Nanobody mutations against the ribosomal processing cysteine protease Prp

The target is the ribosomal processing cysteine protease Prp from Lactobacillales.

Target sequence: MIKVQFKENQDKHFVSMEISGHAMAGDYGEDVVCAGVSALSIALVNNLERMAGIQALVESDPEAGYLYVELPRELTAEQRALVDILFEQCQLALKEDIASNYPDYVQYVQG

Starting nanobody, numbered sequentially along the chain: DVQLQASGGGSVQAGGSLRLSCVASQNLSKFVFMGWYRQVPGSQRERVALITDIGEVYAGSVEGRFTISRDNAKNSIYLQMNNLKPEDSAVYYCRAKGYGSYWGQGTQVTVSS

A model of the two together, with the target as the first chain:
């Protein structure tokens, strides 16, 4: 079971994303779902750097299926606006397009 | 500052069990995650297990044999290590991730064949 959690501060700005769990190999639906989660999460990390110039703190263990992404505490207003869009895109995709459609494989954990 | 005290290491025969303990100087609710890492001389420190609000994460080599747990009242995490193998021999370190990362001093586990 893959679990996904996003956290926000009191001002409703994103702070972090955490993904844990390892999808079992051998089930076609499970393999596709795992690939989707990986693509969305990797794209978030890379696009924070490419588009917003943000070097997030990343803790990862690809073999165990673990990823933790934490935003810097200090962001400019311009960086915050772009980061919120990037995080919201990823959060909505994981929650509404993956977890909602594949609840046996992915659980969205409310933050 | 945060201090972590690891204990429970020792020598055991293959197939045996040990339980590691790590006590934090602060409430565990102040950390994003906590976990156990191990290091063999000449190698990098590797993640063994993590415990977070959304679950537990295990290295593939220990899955099904090791169990991480947390006791908030005692400010402690534990690693129950069952069916120990010689390749599990290492110095085990506990870690807590808050604003920064905090490490315990480590406890030696030695598994004889």
């Amino acid at each position: 079971m893959i679990k996904v959690q996003f956290k926000e501060n009191q001002d409703k700005h994103f702070v972090s994303m955490e993904i844990s769990g390892h999808a079992m190999a051998g089930d076609y639906g499970e393999d596709v779902v795992c690939a989707g989660v990986s693509a969305l999460s990797i794209a978030l990390v890379n696009n924070l750097e490419r588009m917003a110039g943000i070097q997030a703190l990343v803790e990862s263990d690809p073999e165990a299926g673990y990823l933790y992404v934490e935003l810097p505490r200090e962001l400019t207003a311009e960086q915050r606006a772009l980061v919120d869009i990037l995080f919201e895109q990823c959060q909505l995709a994981l929650k509404e397009d993956i977890a909602s459609n594949y609840p046996d494989y992915v659980q969205y954990v409310q933050g | 500052d945060v201090q972590l005290q690891a204990s429970g290491g020792g020598s055991v025969q293959a197939g045996g069990s040990l339980r590691l303990s790590c006590v934090a100087s602060q409430n565990l609710s102040k950390f994003v995650f906590m976990g156990w890492y191990r290091q063999v001389p000449g190698s990098q420190r590797e993640r063994v297990a993590l415990i977070t609000d959304i679950g537990e994460v295990y290295a593939g080599s220990v899955e099904g044999r090791f169990t991480i747990s947390r006791d908030n009242a005692k400010n402690s995490i534990y690693l129950q290590m069952n069916n120990l193998k010689p390749e599990d021999s290492a110095v085990y370190y506990c870690r807590a991730k808050g604003y920064g990362s905090y490490w315990g001093q480590g406890t030696q586990v030695t598994v004889s064949s």

All structures and outcomes here are computed predictions, and none has been tested experimentally.

Trial 1. Carrying p.Ile54Arg, the binder is predicted to bind far less well than the template, meaning the best design so far (here, the starting nanobody). Ile54, in CDR2, lies against the target's Lys3, Gln5, Glu18, Ser20 and Val109. The arginine variant cannot be placed reliably on the target. A long, charged side chain probably fits poorly where a compact hydrophobic one meets so many neighbours.

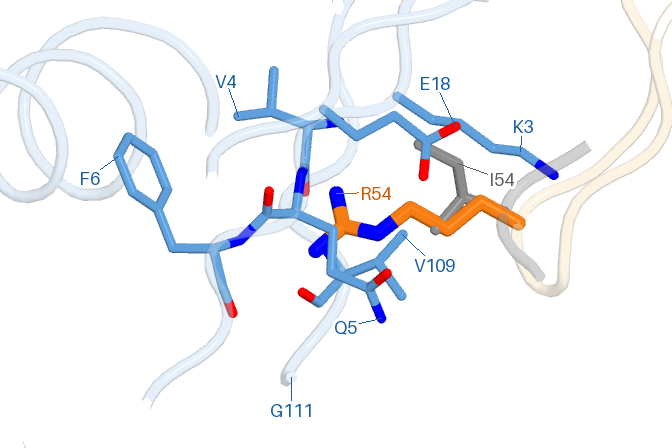
Close-up of p.Ile54Arg laid onto the earlier design's pose, with the old side chain gray, the new one orange and target residues, including Lys3, Gln5, Glu18 and Val109, blue. Only one of the repeated predictions is pictured each time, with dashes for its possible hydrogen bonds; the text goes by what most predictions agree on, which may be fewer bonds.

Trial 2. With p.Asp53Asn, the modelled association with the target deteriorates sharply. Asp53, in CDR2, forms a salt bridge with the target's Lys7, whereas the variant has no dependable bound position. Asparagine is almost the same shape as aspartate but neutral, which suggests that the negative charge matters.

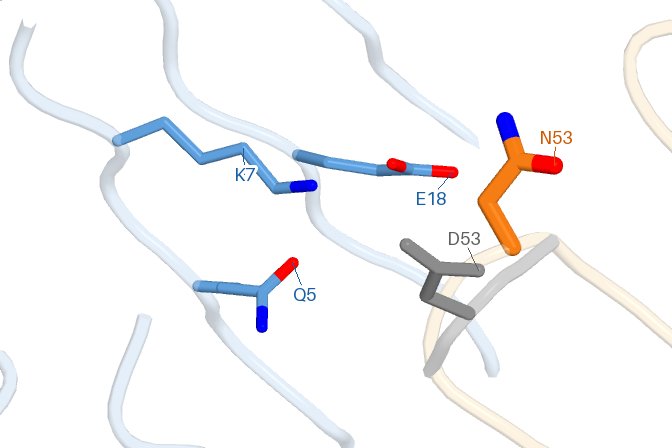
Close-up of p.Asp53Asn with the target's Gln5, Lys7 and Glu18.

Trial 3. When p.Gly55Ala is applied, contact with the target is predicted to strengthen. Gly55, in CDR2, has no lasting contact, while alanine just reaches the target's Ser20. The added methyl group may fill a small gap or steady the backbone. Ala55 joins the template.

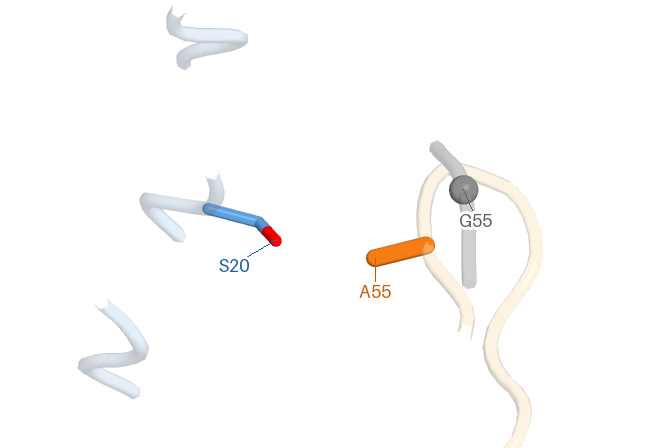
Close-up of p.Gly55Ala with the target's Ser20.

Trial 4. The interface after p.Val32Pro is predicted to be much less stable. Val32, in CDR1, rests against the target's Tyr68, and with proline the model finds no convincing complex. Proline restricts the backbone and lacks an amide hydrogen, so it may distort the loop.

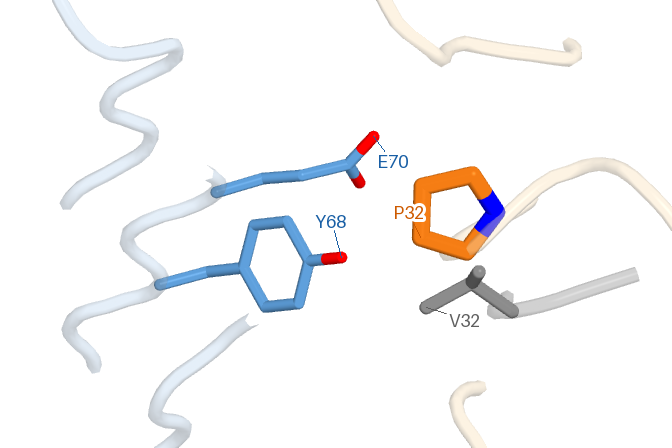
Close-up of p.Val32Pro with the target's Tyr68 and Glu70.

Trial 5. For p.Tyr99Gln, predicted binding holds steady against the template. Tyr99, in CDR3, lies along the target's Arg73, and glutamine does the same. An aromatic ring therefore seems unnecessary for this contact. With nothing gained, the template keeps Tyr99.

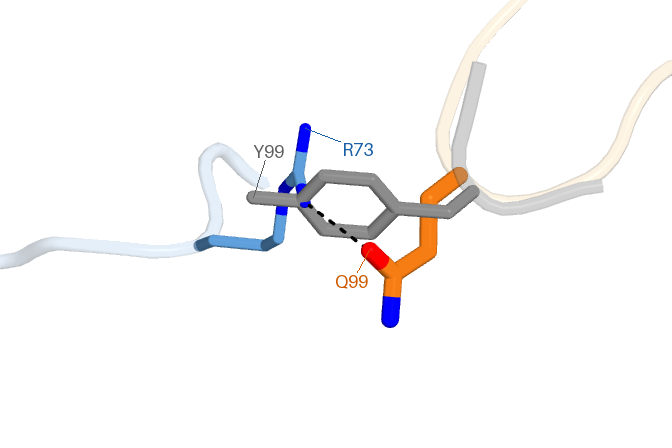
Close-up of p.Tyr99Gln with the target's Arg73.

Trial 6. Carrying p.Lys97Tyr, the binder is severely impaired in predicted binding. Lys97, in CDR3, touches the target's Leu57 and forms a salt bridge with its Glu70. Tyrosine keeps the Leu57 contact and both touches and hydrogen-bonds to the target's Glu59, but loses the salt bridge. The new contacts apparently cannot replace a positive charge on this acidic surface.

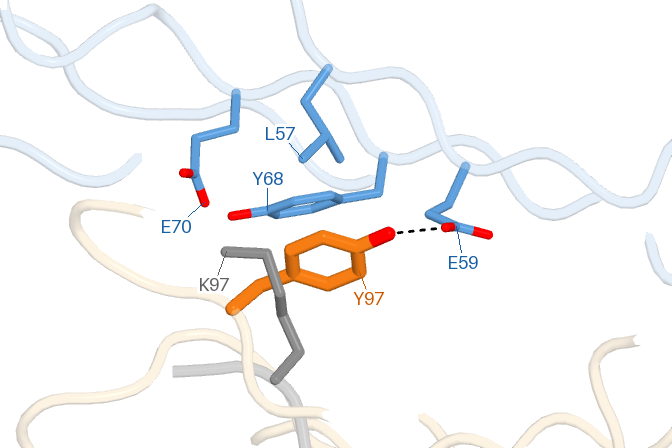
Close-up of p.Lys97Tyr with the target's Leu57, Glu59, Tyr68 and Glu70.

Trial 7. With p.Tyr99His, the computed association seems to hold. Histidine sits against the target's Arg73, as tyrosine does, and adds a hydrogen bond to it. That bond brings no clear benefit, perhaps because water satisfies these polar groups equally well. Tyr99 stays.

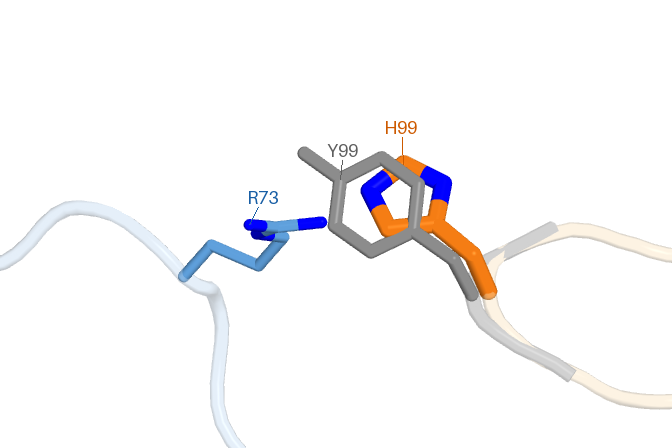
Close-up of p.Tyr99His with the target's Arg73.

Trial 8. When p.Gly100Asp is applied, predicted binding strengthens. Gly100, in CDR3, makes no consistent contact, whereas aspartate forms a salt bridge with the target's Arg73. The charge pair may contribute, but replacing glycine also limits the loop's flexibility, and this trial cannot separate the two effects. Asp100 is carried forward alongside Ala55.

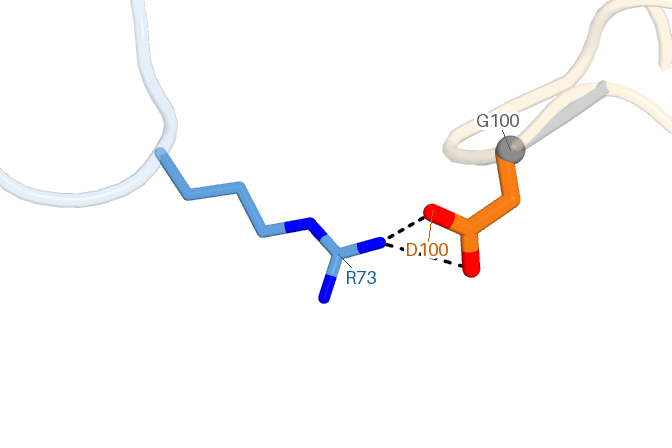
Close-up of p.Gly100Asp with the target's Arg73.

Trial 9. The modelled interface after p.Thr52Asn is far less stable. Thr52, in CDR2, hydrogen-bonds to the target's Glu18 and nestles against both that residue and the target's Tyr66. The variant's placement is uncertain. Asparagine can also donate hydrogen bonds, but its different shape and reach probably fail to reproduce threonine's fit.

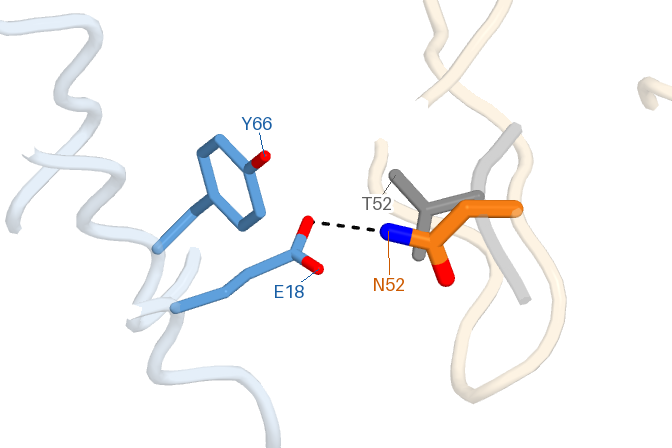
Close-up of p.Thr52Asn with the target's Glu18 and Tyr66.

Trial 10. For p.Asp53Thr, predicted binding deteriorates relative to the template. In the current model Asp53 only grazes the target's Lys7, and threonine instead brushes the target's Gln5. The loss is milder than with asparagine, but both neutral replacements do harm, consistent with a useful attraction between the aspartate and Lys7.

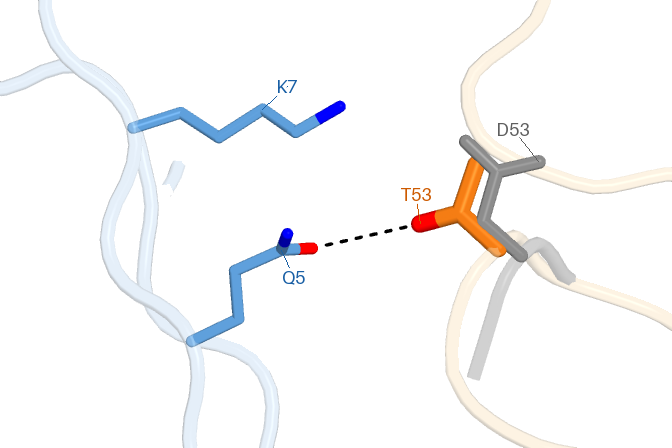
Close-up of p.Asp53Thr with the target's Gln5 and Lys7.

Trial 11. Carrying p.Phe33Ile, the binder improves in predicted binding. Phe33, in CDR1, lies against the target's Glu59 and Tyr68. Isoleucine keeps only Tyr68, and the binder's neighbouring Val32 loses its close contact with that ring. These lost contacts do not explain the gain, though isoleucine may fit better than a bulky ring beside a carboxylate. Ile33 enters the template.

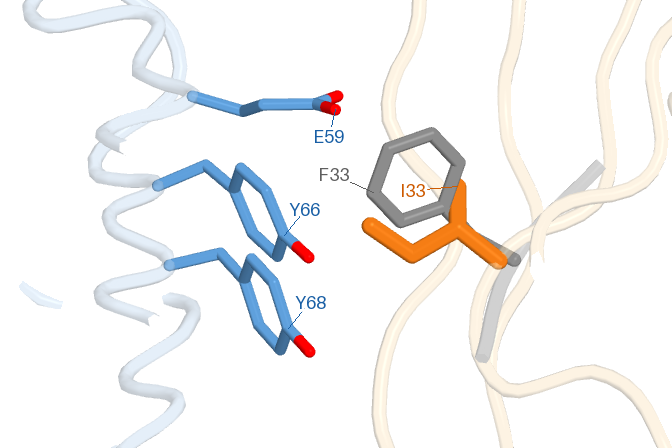
Close-up of p.Phe33Ile with the target's Glu59, Tyr66 and Tyr68.

Trial 12. With p.Val32Ala, the modelled association seems to hold. Val32 now only skims the target's Lys7 and Tyr68, and alanine retains a light touch on Tyr68. The side chain appears to contribute little here, which fits the idea that proline's harm comes through the backbone. The template keeps Val32.

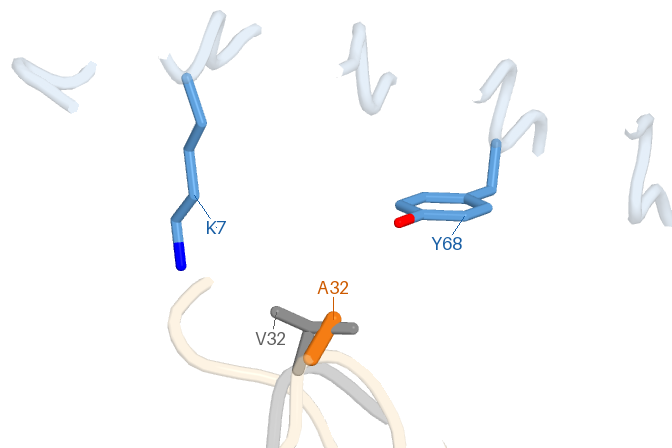
Close-up of p.Val32Ala with the target's Lys7 and Tyr68.

Trial 13. When p.Leu50Glu is applied, contact with the target is expected to weaken greatly. Leu50, in CDR2, leans on the target's Tyr66. Glutamate gives up that contact and puts a negative charge near the target's Glu59. The binder's Val32 regains its contact with the target's Tyr68, but charge repulsion and lost hydrophobic packing probably outweigh it.

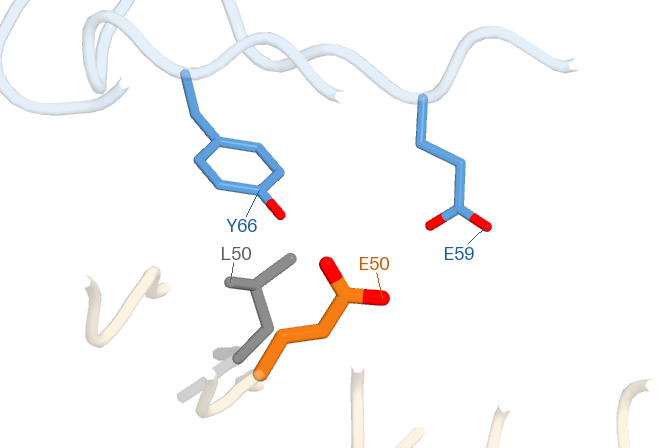
Close-up of p.Leu50Glu with the target's Glu59 and Tyr66.

Trial 14. The interface after p.Ala55Phe is computed to be much less stable. In the current template Ala55 sits against the target's Tyr66, while the phenylalanine variant yields no trustworthy binding arrangement. Taken with the gain from glycine to alanine, this suggests room for a methyl group but not for a ring.

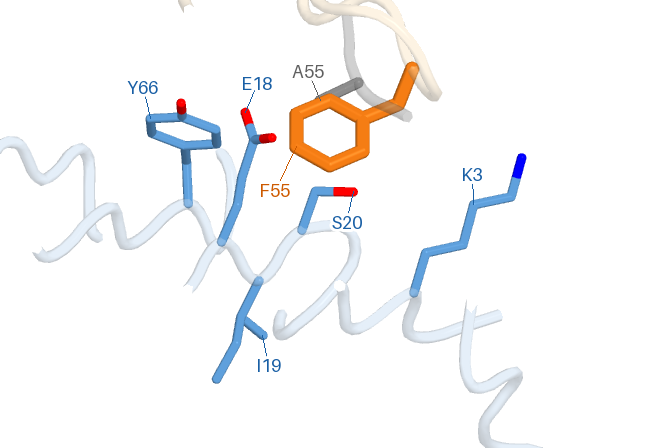
Close-up of p.Ala55Phe with the target's Lys3, Glu18, Ile19, Ser20 and Tyr66.

Trial 15. For p.Asp100Gln, predicted binding holds steady. By now Asp100 has only a faint contact with the target's Arg73, and glutamine has no persistent contact at all. Since a neutral residue does about as well, the earlier gain may owe more to replacing glycine than to the salt bridge. Asp100 remains.

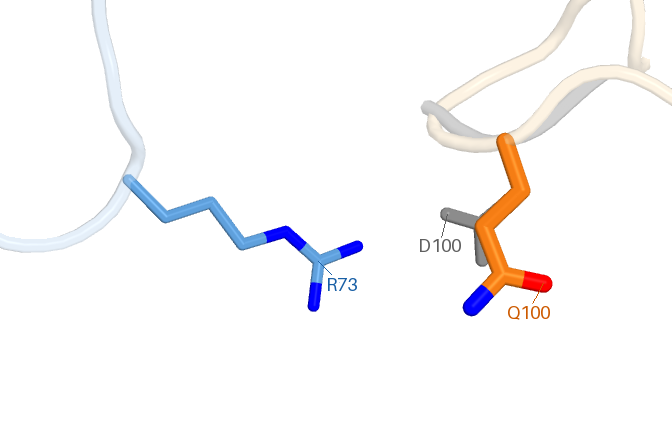
Close-up of p.Asp100Gln with the target's Arg73.

Trial 16. Carrying p.Tyr58Asn, the binder is essentially unchanged in predicted binding. Tyr58, in CDR2, lightly touches the target's Asp61 and Ala64, and asparagine just reaches Asp61. The ring seems to lie at the margin of the interface, where removing it costs little. The template is unaltered.

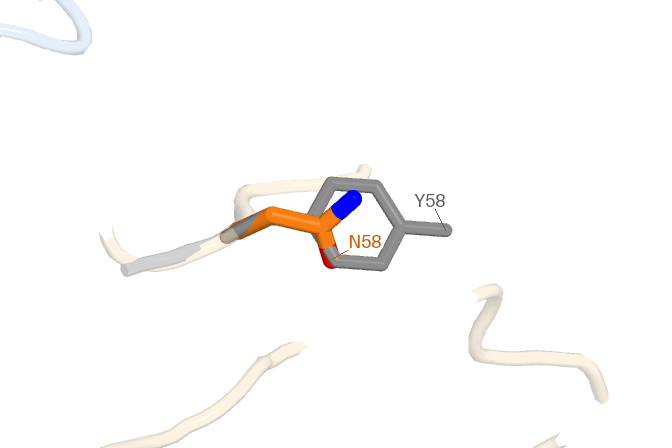
Close-up of p.Tyr58Asn, with no target residue near enough to be drawn.

Trial 17. With p.Tyr58Leu, the predicted association seems to hold. Leucine makes the same glancing contacts as tyrosine with the target's Asp61 and Ala64. Aromatic, polar and aliphatic side chains thus fare alike here, as expected of a peripheral position. Tyr58 is retained.

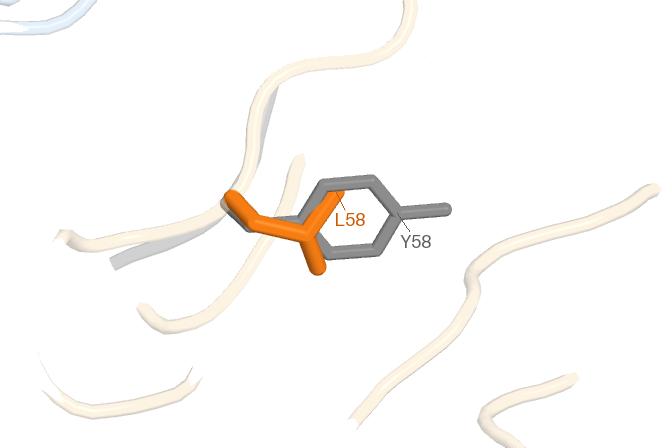
Close-up of p.Tyr58Leu, with no target residue near enough to be drawn.

Trial 18. When p.Ile33Val is applied, modelled binding weakens sharply. Ile33 rests on the target's Tyr68, but valine, one carbon smaller, loses that contact and only brushes the target's Tyr66. The binder's Ala55 and Val57 also lose their contacts with the target's Tyr66 and Asp61, respectively. Isoleucine's extra reach may help seat the binder so that CDR2 lies properly.

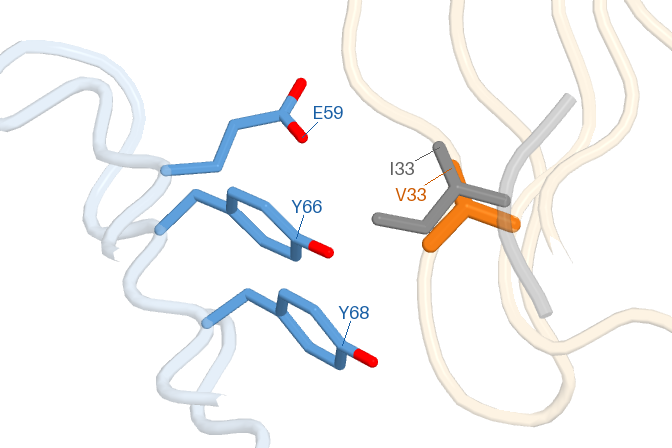
Close-up of p.Ile33Val with the target's Glu59, Tyr66 and Tyr68.

Trial 19. The interface after p.Thr52Ile is predicted to be far less stable. Thr52 touches and hydrogen-bonds to the target's Glu18, and the isoleucine variant cannot be positioned with any certainty. Isoleucine keeps threonine's branching but is larger and has no hydroxyl. Together with the asparagine result, this suggests a need for both compact shape and a hydrogen-bond donor.

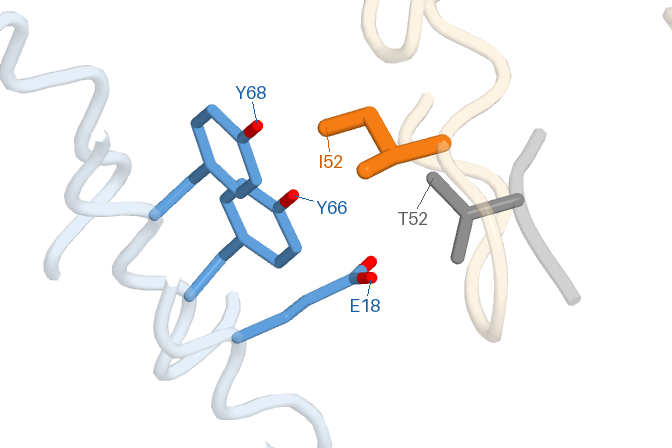
Close-up of p.Thr52Ile with the target's Glu18, Tyr66 and Tyr68.

The best design overall carries p.Phe33Ile/p.Gly55Ala/p.Gly100Asp. It is predicted to bind far better than the starting nanobody, and its interface is modelled with confidence.

Final sequence: DVQLQASGGGSVQAGGSLRLSCVASQNLSKFVIMGWYRQVPGSQRERVALITDIAEVYAGSVEGRFTISRDNAKNSIYLQMNNLKPEDSAVYYCRAKGYDSYWGQGTQVTVSS

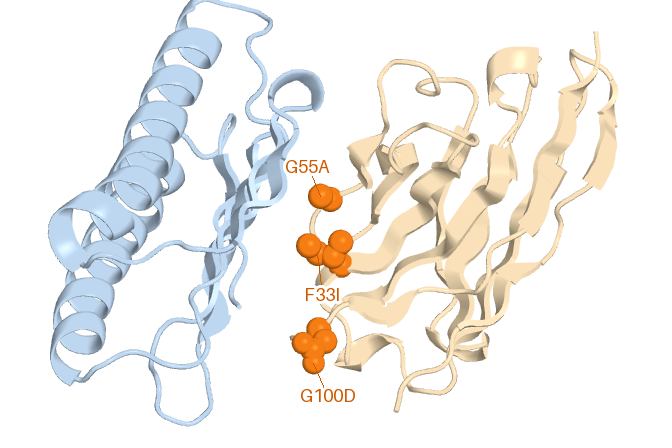
The whole final complex, with the target pale blue, the binder pale orange and the side chains that differ from the start shown as orange spheres.

The predictions favor a binder whose CDR2 fits closely against the target's strands. They favor threonine at 52 to hydrogen-bond with the target's Glu18, aspartate at 53 to pair with its Lys7, and isoleucine at 54 to cover its Lys3, Gln5, Glu18 and Val109. The target's two tyrosines take modestly sized hydrophobic partners: the binder's Leu50, Ala55 and Val57 meet Tyr66, and its Ile33 meets Tyr68. Size appears critical, with isoleucine preferred over phenylalanine and valine at 33, and alanine over glycine and phenylalanine at 55.

The target's acidic residues are matched by positive charges. The binder's Lys97 pairs with Glu70, its Arg95 with Glu59 and its framework Arg47 with Asp61, although only Lys97 is tested by mutation. Binder positions 58 and 99 tolerate the replacements tried, position 32 accepts alanine, and position 100 does better with aspartate than glycine without apparently needing the charge.

The predictions argue against removing the binder's charges at 53 or 97, putting an acid at 50 near the target's Glu59, placing proline at 32, or introducing larger side chains at the closely fitted positions 52, 54 and 55.